# Side-chain swaps in a minibinder against a Sphingomonas hemerythrin-like protein

The target was a hemerythrin-like domain-containing protein from Sphingomonas, possibly a single domain of it: MEITKALHTDHQELKKLIRAVNKSEDGAERERLFTQFAELLVKHSRAEEKVVYDALIKTGEEEEEEAGYEGYTEHGLADSLLAQLKGGADPMSPEWSAQAKVMMEILEHHIKEEEDEVFSQVKEDFDTTERKDMGDAFEAQKEKVKA

The starting design was a minibinder of 67 residues: SRARRIRIQMKLLKRHVSDLLQSTLQEVVDFDGDDDEDFEKLLRETSYEVAGLKNVLNIEAAKILAQ

Here is the predicted structure of the unmutated complex.
Amino acid sequence: MEITKALHTDHQELKKLIRAVNKSEDGAERERLFTQFAELLVKHSRAEEKVVYDALIKTGEEEEEEAGYEGYTEHGLADSLLAQLKGGADPMSPEWSAQAKVMMEILEHHIKEEEDEVFSQVKEDFDTTERKDMGDAFEAQKEKVKA
Amino acid sequence: SRARRIRIQMKLLKRHVSDLLQSTLQEVVDFDGDDDEDFEKLLRETSYEVAGLKNVLNIEAAKILAQ
């Protein structure tokens, strides 16, 4: 699968999961969905950094380096909030619910900017064969990441 | 360079924080109900959201400054 399609597929699943967490009114269901969300988010984020962001930074071009470092920084915000949610005792508490909503907002903002701007940079910098190879590397890297 | 990376990351944090805070506070501004209990619930939820955003921003900014 070509890298931008592989990323988009994960993005749709991540949005679906965090939206379902936020919509659920059952604590056990929230915990189950959040566990699935957290696993996918960590695997996706680490693989995207290694396969996509590192490659963009390596080009040495100003816009590509900016996109890569911005992506790492947005992943840092998401990682920190994920740690807060994992440490929470009660997924039905007002505090946890607010943090889950912030996670959804951070994620959706990140995905929108990435799909609007970074995908075109990837298509400009890497040809069809390279993007297919990146997609394979991305999926393989996700399997190696421990979430 | 390290300096260039830090400037890029800080510019993103500044922009992202502004966007998220603006949208979070706008929910209070846009409240159109007339039930005081519903409004107080929104204020409590907004307070928790702002606190959470502040915490993760502080953590991320500290990481960037320490790299």

The site lay on the target's helices. It included an acidic stretch (Glu62, Glu65, Glu66, Glu70, Glu74 and Glu113) beside Tyr69, a largely nonpolar patch (Leu77, Leu81, Val102 and Ile106), and a flank carrying Pro94, Ala98 and Lys101. The binder's first helix ran from the acidic stretch toward Lys101, while its second met the nonpolar patch and the flank.

All structures and outcomes here were computed from a structural model, so they are plausible but untested. Each trial altered the running best, initially the starting design, and was compared with it.

## Trial 1: glutamate 27 to tyrosine

Swapping glutamate 27 for tyrosine was disfavored by the calculation. On the binder's first helix, Glu27 had formed a salt bridge with target Lys101, despite lying near the like charge of target Glu105. Tyrosine rested against the lysine but could not pair with its charge, suggesting that the bridge outweighed the nearby repulsion.

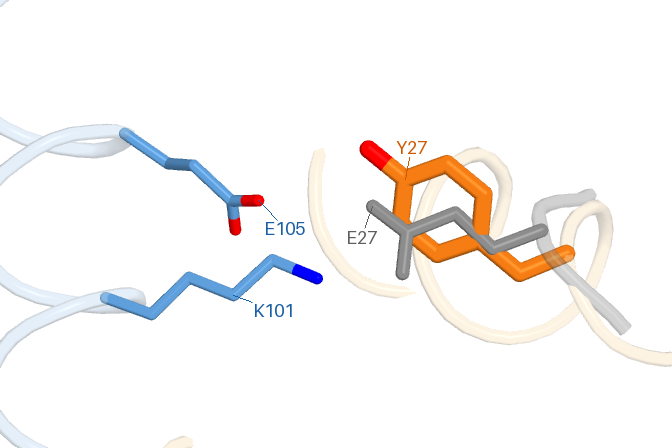
Glutamate 27 to tyrosine beside target Lys101 and Glu105, with the old side chain gray, the new one orange and target residues blue. In every panel, a dashed line is a polar contact in that particular model; a bond that most other predictions lack is treated as absent in the text.

## Trial 2: tyrosine 48 to alanine

Changing tyrosine 48 to alanine lowered predicted affinity. From the second helix, the tyrosine had covered target Pro94, Glu95 and Ala98 and shared a backbone hydrogen bond with target Gln99. Alanine only grazed Ala98, so the lost coverage probably mattered in this design.

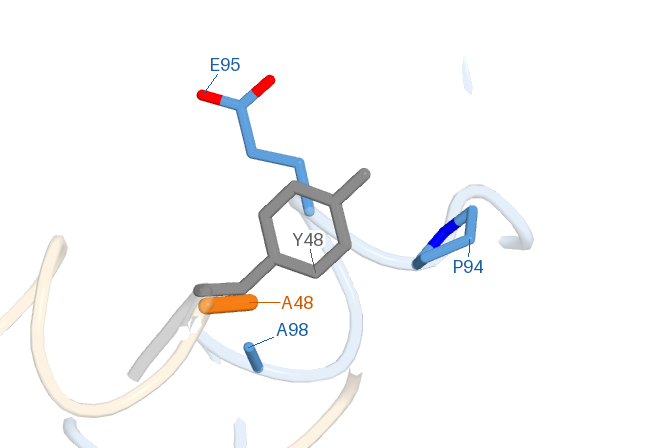
Tyrosine 48 to alanine, with target Pro94, Glu95 and Ala98.

## Trial 3: isoleucine 8 to leucine

The swap of isoleucine 8 to leucine came out far behind in the prediction. Both isomers lay against target Glu66 and Tyr69, but other first-helix contacts disappeared: binder Arg4 left target Glu62, and binder Gln9 and His16 lost hydrogen bonds to target Thr73 and His109. Binder Glu60 gained one to target Ser80. Moving the side chain's branch point may have changed how the helix sat.

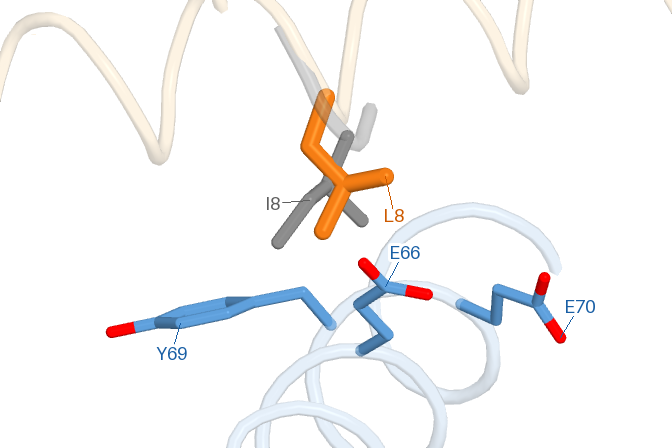
Isoleucine 8 to leucine, with target Glu66, Tyr69 and Glu70.

## Trial 4: valine 56 to tyrosine

Replacing valine 56 with tyrosine was predicted to be very damaging. The valine, on the second helix, had nestled among target Leu77, Ser80 and Leu81. The variant could not be placed reliably on the target, so its contacts were unknown, though the ring was plausibly too large for that space.

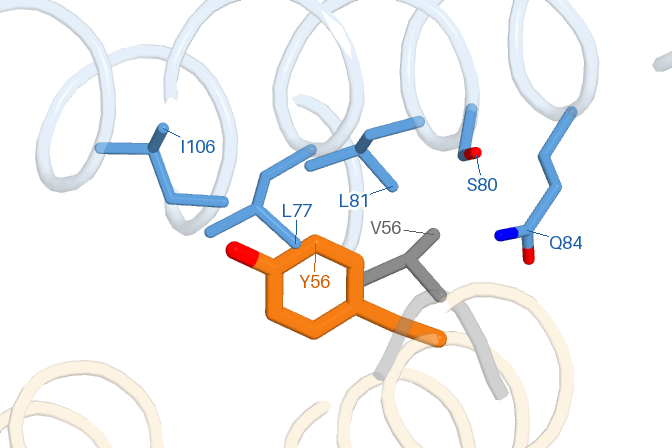
Valine 56 to tyrosine, with target Leu77, Ser80, Leu81, Gln84 and Ile106.

## Trial 5: arginine 4 to glutamate and arginine 5 to lysine

Changing arginine 4 to glutamate and arginine 5 to lysine sharply decreased predicted affinity. Early in the first helix, Arg4 had touched target Glu62 and formed a salt bridge with target Glu65, whereas glutamate found no lasting partner. Lysine kept position 5 against target Tyr69, but binder Gln9 lost its hydrogen bond. Charge reversal beside an acidic surface was the likelier cause, although neither swap was tested alone.

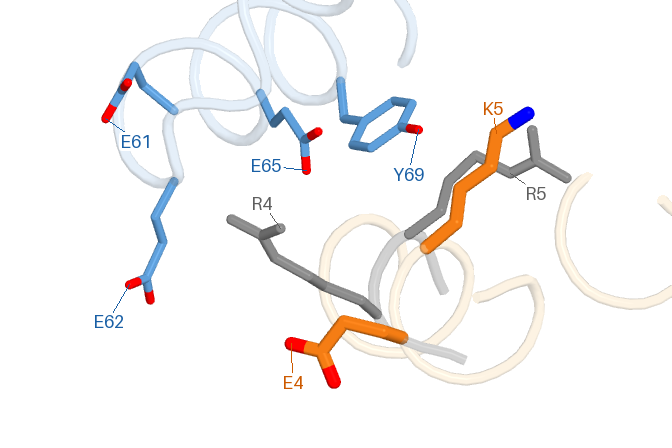
Arginine 4 to glutamate and arginine 5 to lysine, with target Glu61, Glu62, Glu65 and Tyr69.

## Trial 6: leucine 13 to tyrosine and glutamate 49 to leucine

The calculation strongly disfavored leucine 13 to tyrosine combined with glutamate 49 to leucine. On the first helix, position 13 lost its hold on target Leu77. On the second, Leu49 still met target Ala98 and Lys101, but lacked the glutamate's salt bridge to that lysine and its contact with target Val102. Contacts near the binder's N terminus also rearranged. Either swap could have been responsible.

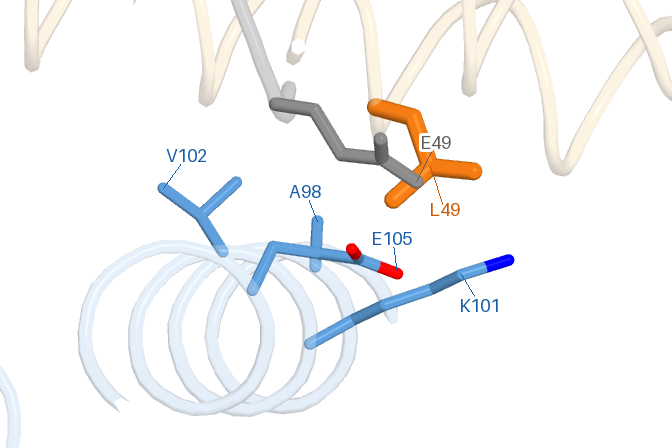
Glutamate 49 to leucine, with target Ala98, Lys101, Val102 and Glu105.

## Trial 7: threonine 24 to leucine

Threonine 24 to leucine came out ahead in the prediction, and this variant replaced the starting design as the running best. The first-helix threonine had only brushed target Glu105, while leucine lightly reached target Lys101 as well. Binder Glu49 also no longer sat near the like charge of Glu105. Reduced repulsion or extra nonpolar surface may have helped, but such faint contacts explained little.

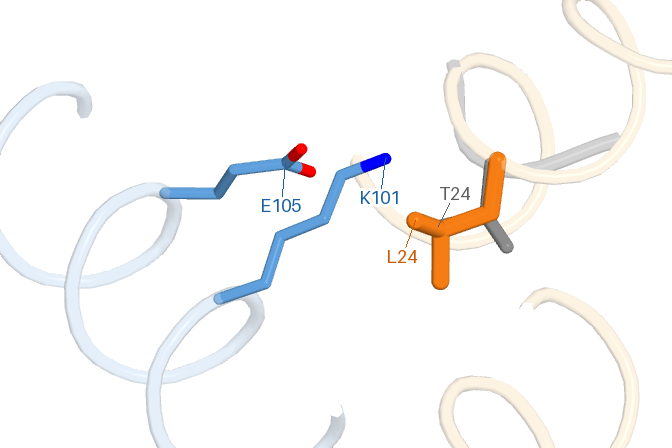
Threonine 24 to leucine, with target Lys101 and Glu105.

## Trial 8: leucine 20 to valine and leucine 57 to alanine

Swapping leucine 20 to valine and leucine 57 to alanine increased predicted affinity, and both were carried forward. On the first helix, Val20 kept the contacts with target Glu105 and Ile106. On the second, Ala57 skimmed target Leu77, where the leucine had made no consistent contact. Binder His16 gained a hydrogen bond to the backbone of target Ile106, while binder Glu49 lost its salt bridge. Smaller side chains perhaps let the helices settle better, though the credit could not be divided.

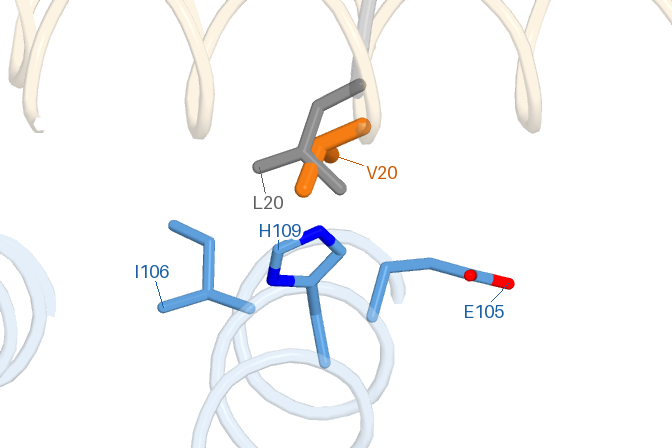
Leucine 20 to valine, with target Glu105, Ile106 and His109.

## Trial 9: tyrosine 48 to arginine

Tyrosine 48 to arginine was predicted to be tolerated, leaving the running best unchanged. Arginine stayed against target Pro94 but gave up the ring's contacts with target Glu95 and Ala98. In this design, an aromatic side chain there appeared dispensable.

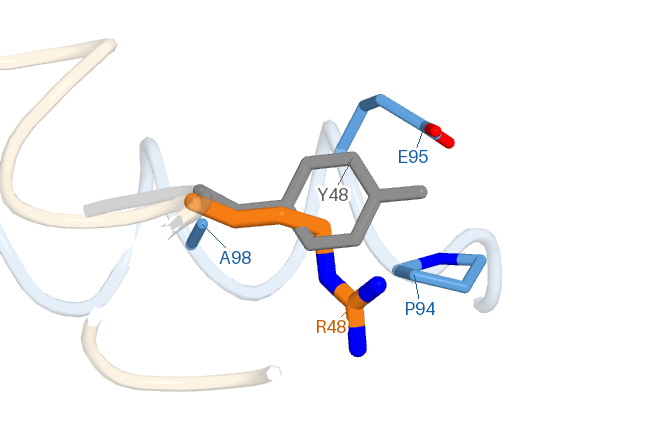
Tyrosine 48 to arginine, with target Pro94, Glu95 and Ala98.

## Trial 10: glutamate 60 to glutamine

Exchanging glutamate 60 for glutamine left predicted affinity about level, and the swap was not kept. Both side chains reached from the second helix to target Gly76 and Leu77, a contact that apparently needed no charge. Hydrogen bonds from binder Gln9 to target Thr73 and from binder Lys63 to target Ser80 vanished without evident cost.

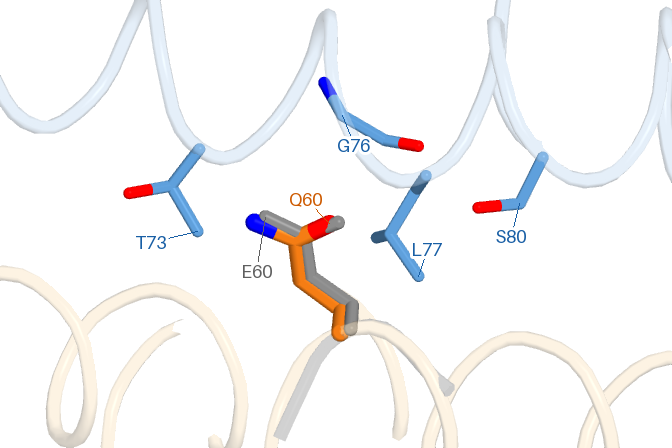
Glutamate 60 to glutamine, with target Thr73, Gly76, Leu77 and Ser80.

## Trial 11: tyrosine 48 to leucine and glutamate 60 to aspartate

Together, tyrosine 48 to leucine and glutamate 60 to aspartate were predicted to be very harmful. The original residues had tied the second helix to separate spots, around target Pro94 and Leu77, and the variant had no dependable placement. Since glutamine had been tolerated at position 60, aspartate's shorter reach was one possible cause, but the leucine or the combination could not be excluded.

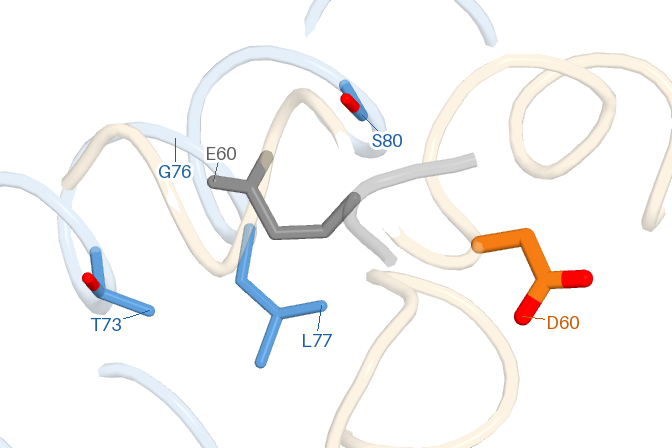
Glutamate 60 to aspartate, with the variant laid onto the earlier design's pose beside target Thr73, Gly76, Leu77 and Ser80.

## Trial 12: valine 56 to isoleucine

Valine 56 to isoleucine came out even in the prediction, so valine stayed. Isoleucine preserved the contacts with target Leu77, Ser80 and Leu81 and extended to target Ile106. There seemed to be room for another carbon, but no reward for it.

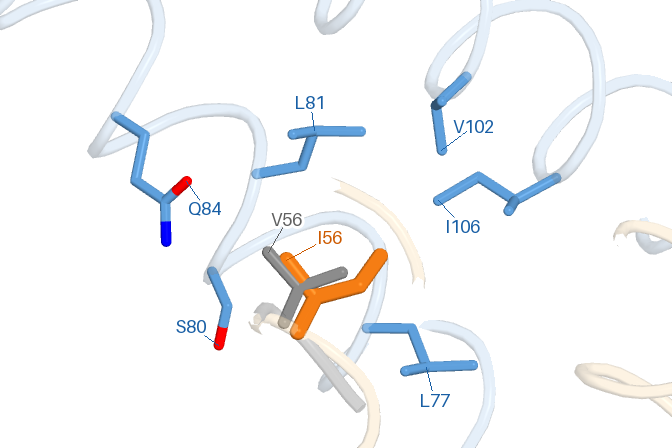
Valine 56 to isoleucine, with target Leu77, Ser80, Leu81 and Ile106.

## Trial 13: leucine 12 to alanine

Leucine 12 to alanine was predicted to be advantageous and joined the running best. The first-helix leucine had lain against target Glu70, Thr73 and Glu74. Alanine no longer reached Glu74, which now formed a salt bridge with binder Arg15. Binder His16 and Val20 gained packing against target His110 and His109, respectively, although binder Gln9, His16 and Asp19 lost hydrogen bonds. Removing nonpolar bulk from an acidic surface may have made way for a better-matched, charged partner.

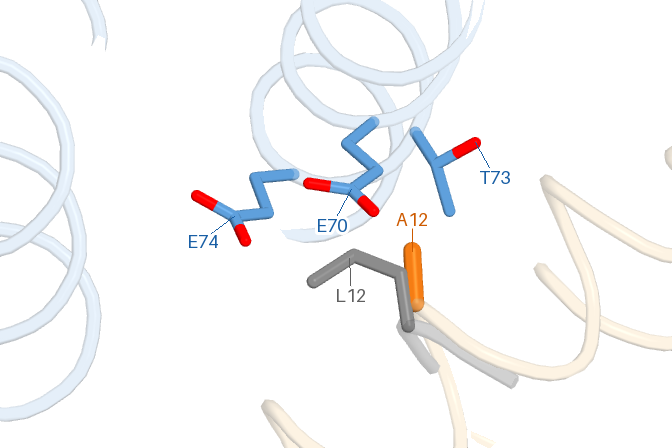
Leucine 12 to alanine, with target Glu70, Thr73 and Glu74.

## Trial 14: valine 56 to asparagine

With valine 56 changed to asparagine, the design fell behind in the prediction. Asparagine hydrogen-bonded to target Ser80 and the backbone of target Leu81, but lost valine's contact with target Leu77. The hydrogen bonds lost in the previous trial returned, while those from binder Ser23 and Lys63 disappeared. Burying an amide strips away its water, a cost the new bonds probably did not repay.

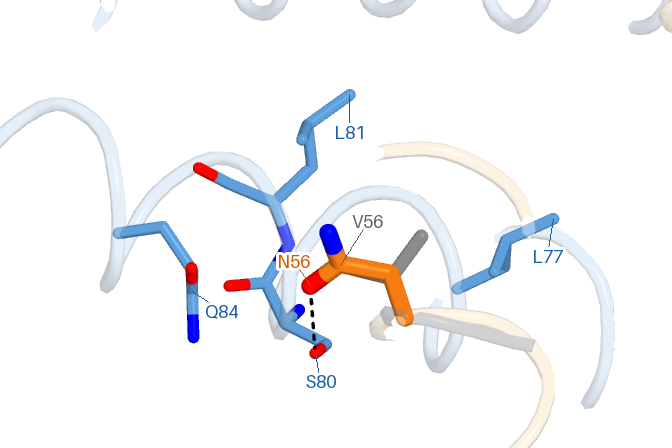
Valine 56 to asparagine, with target Leu77, Ser80, Leu81 and Gln84.

## Trial 15: histidine 16 to phenylalanine

The calculation neither favored nor disfavored histidine 16 to phenylalanine, and histidine was retained. On the first helix, it had contacted target Glu74, Ile106, His109 and His110. Phenylalanine added target Leu77 and Glu113, but binder Leu13 shifted from Leu77 to target Thr73, and binder Val20 left target Glu105. The gains and losses may have cancelled.

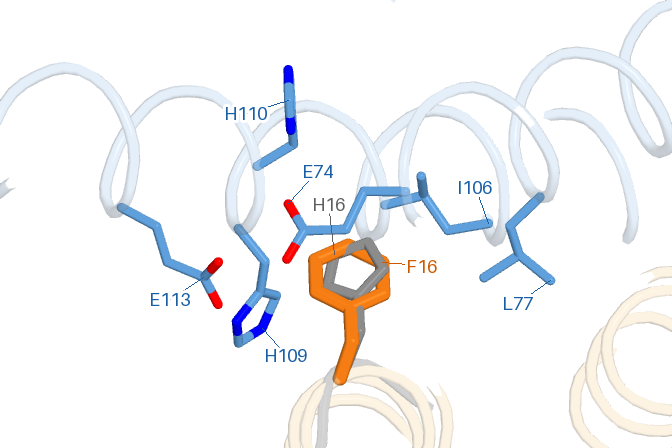
Histidine 16 to phenylalanine, with target Glu74, Leu77, Ile106, His109, His110 and Glu113.

## Trial 16: tyrosine 48 to alanine

Applied to the current running best, tyrosine 48 to alanine was predicted to be harmless, though it was not adopted. Alanine again only grazed target Ala98, the arrangement that had been disfavored in trial 2. By now, however, the tyrosine met just target Pro94 and Glu95, so there may have been less to lose. The same swap could thus fare differently in different backgrounds.

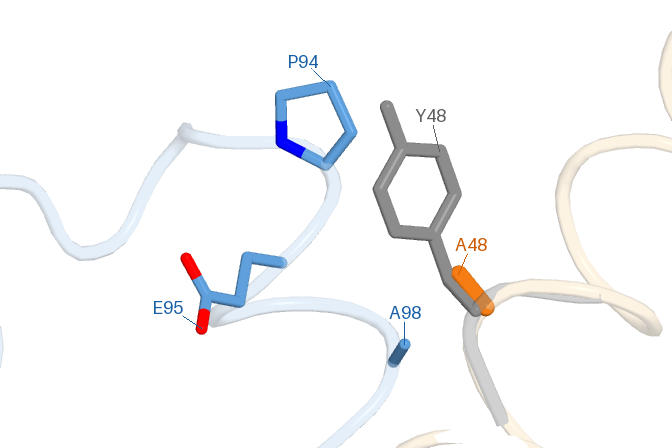
Tyrosine 48 to alanine, with target Pro94, Glu95 and Ala98.

## Trial 17: valine 56 to isoleucine

Repeating valine 56 to isoleucine left predicted affinity essentially unchanged, and the running best stood. Both residues touched target Leu77, Ser80 and Leu81. Binder His16 gained contact with Leu77 while binder Arg15 lost its bridge to target Glu74, possibly an even trade.

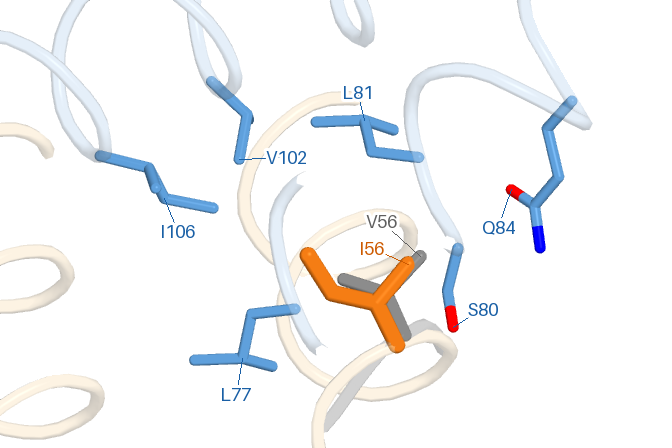
Valine 56 to isoleucine, with target Leu77, Ser80, Leu81 and Ile106.

## The overall best design

The design from trial 13 came out far ahead of the start in the prediction, with a confidently modelled interface. It carried leucine 12 to alanine, leucine 20 to valine, threonine 24 to leucine and leucine 57 to alanine.

Its sequence was: SRARRIRIQMKALKRHVSDVLQSLLQEVVDFDGDDDEDFEKLLRETSYEVAGLKNVANIEAAKILAQ

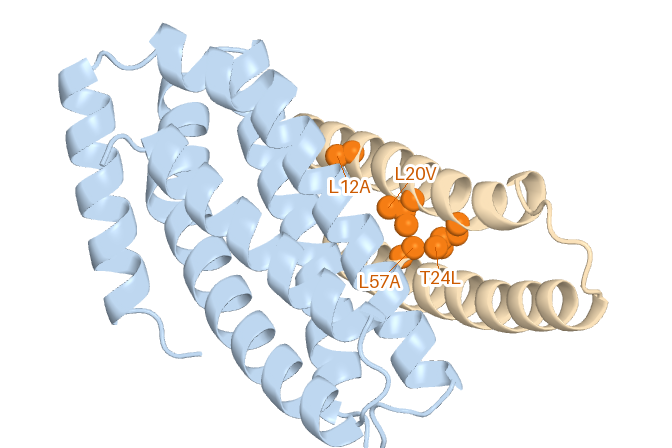
The whole final complex, with the target pale blue, the binder pale orange and side chains that differ from the start as orange spheres.

## What this target wants from a binder

Along the target's acidic stretch, the predictions favored positive charge and limited bulk. Binder Arg4 paired with target Glu65, and binder Arg15 with target Glu70, Glu74 and Glu113, beside a small alanine at position 12. Against target Glu66 and Tyr69, position 8 fared far better as isoleucine than as leucine.

Around the nonpolar patch, they favored valine or isoleucine at binder position 56 and accepted either a histidine or a phenylalanine ring at 16. The best design also held Leu13, along with Val20 and Ala57, which were supported only as a pair. Near target Lys101, glutamate at binder position 27 and leucine at 24 were preferred. Position 60 accepted glutamate or glutamine, and position 48 tolerated arginine or alanine in the later designs.

The calculations argued against tyrosine or asparagine at 56, and against trading the salt bridge at 27 for a ring. Binder Glu4 with Lys5, Tyr13 with Leu49, and Leu48 with Asp60 were all strongly disfavored as pairs. Overall, matching side-chain size and charge to the local surface was a better guide to predicted affinity than adding hydrogen bonds.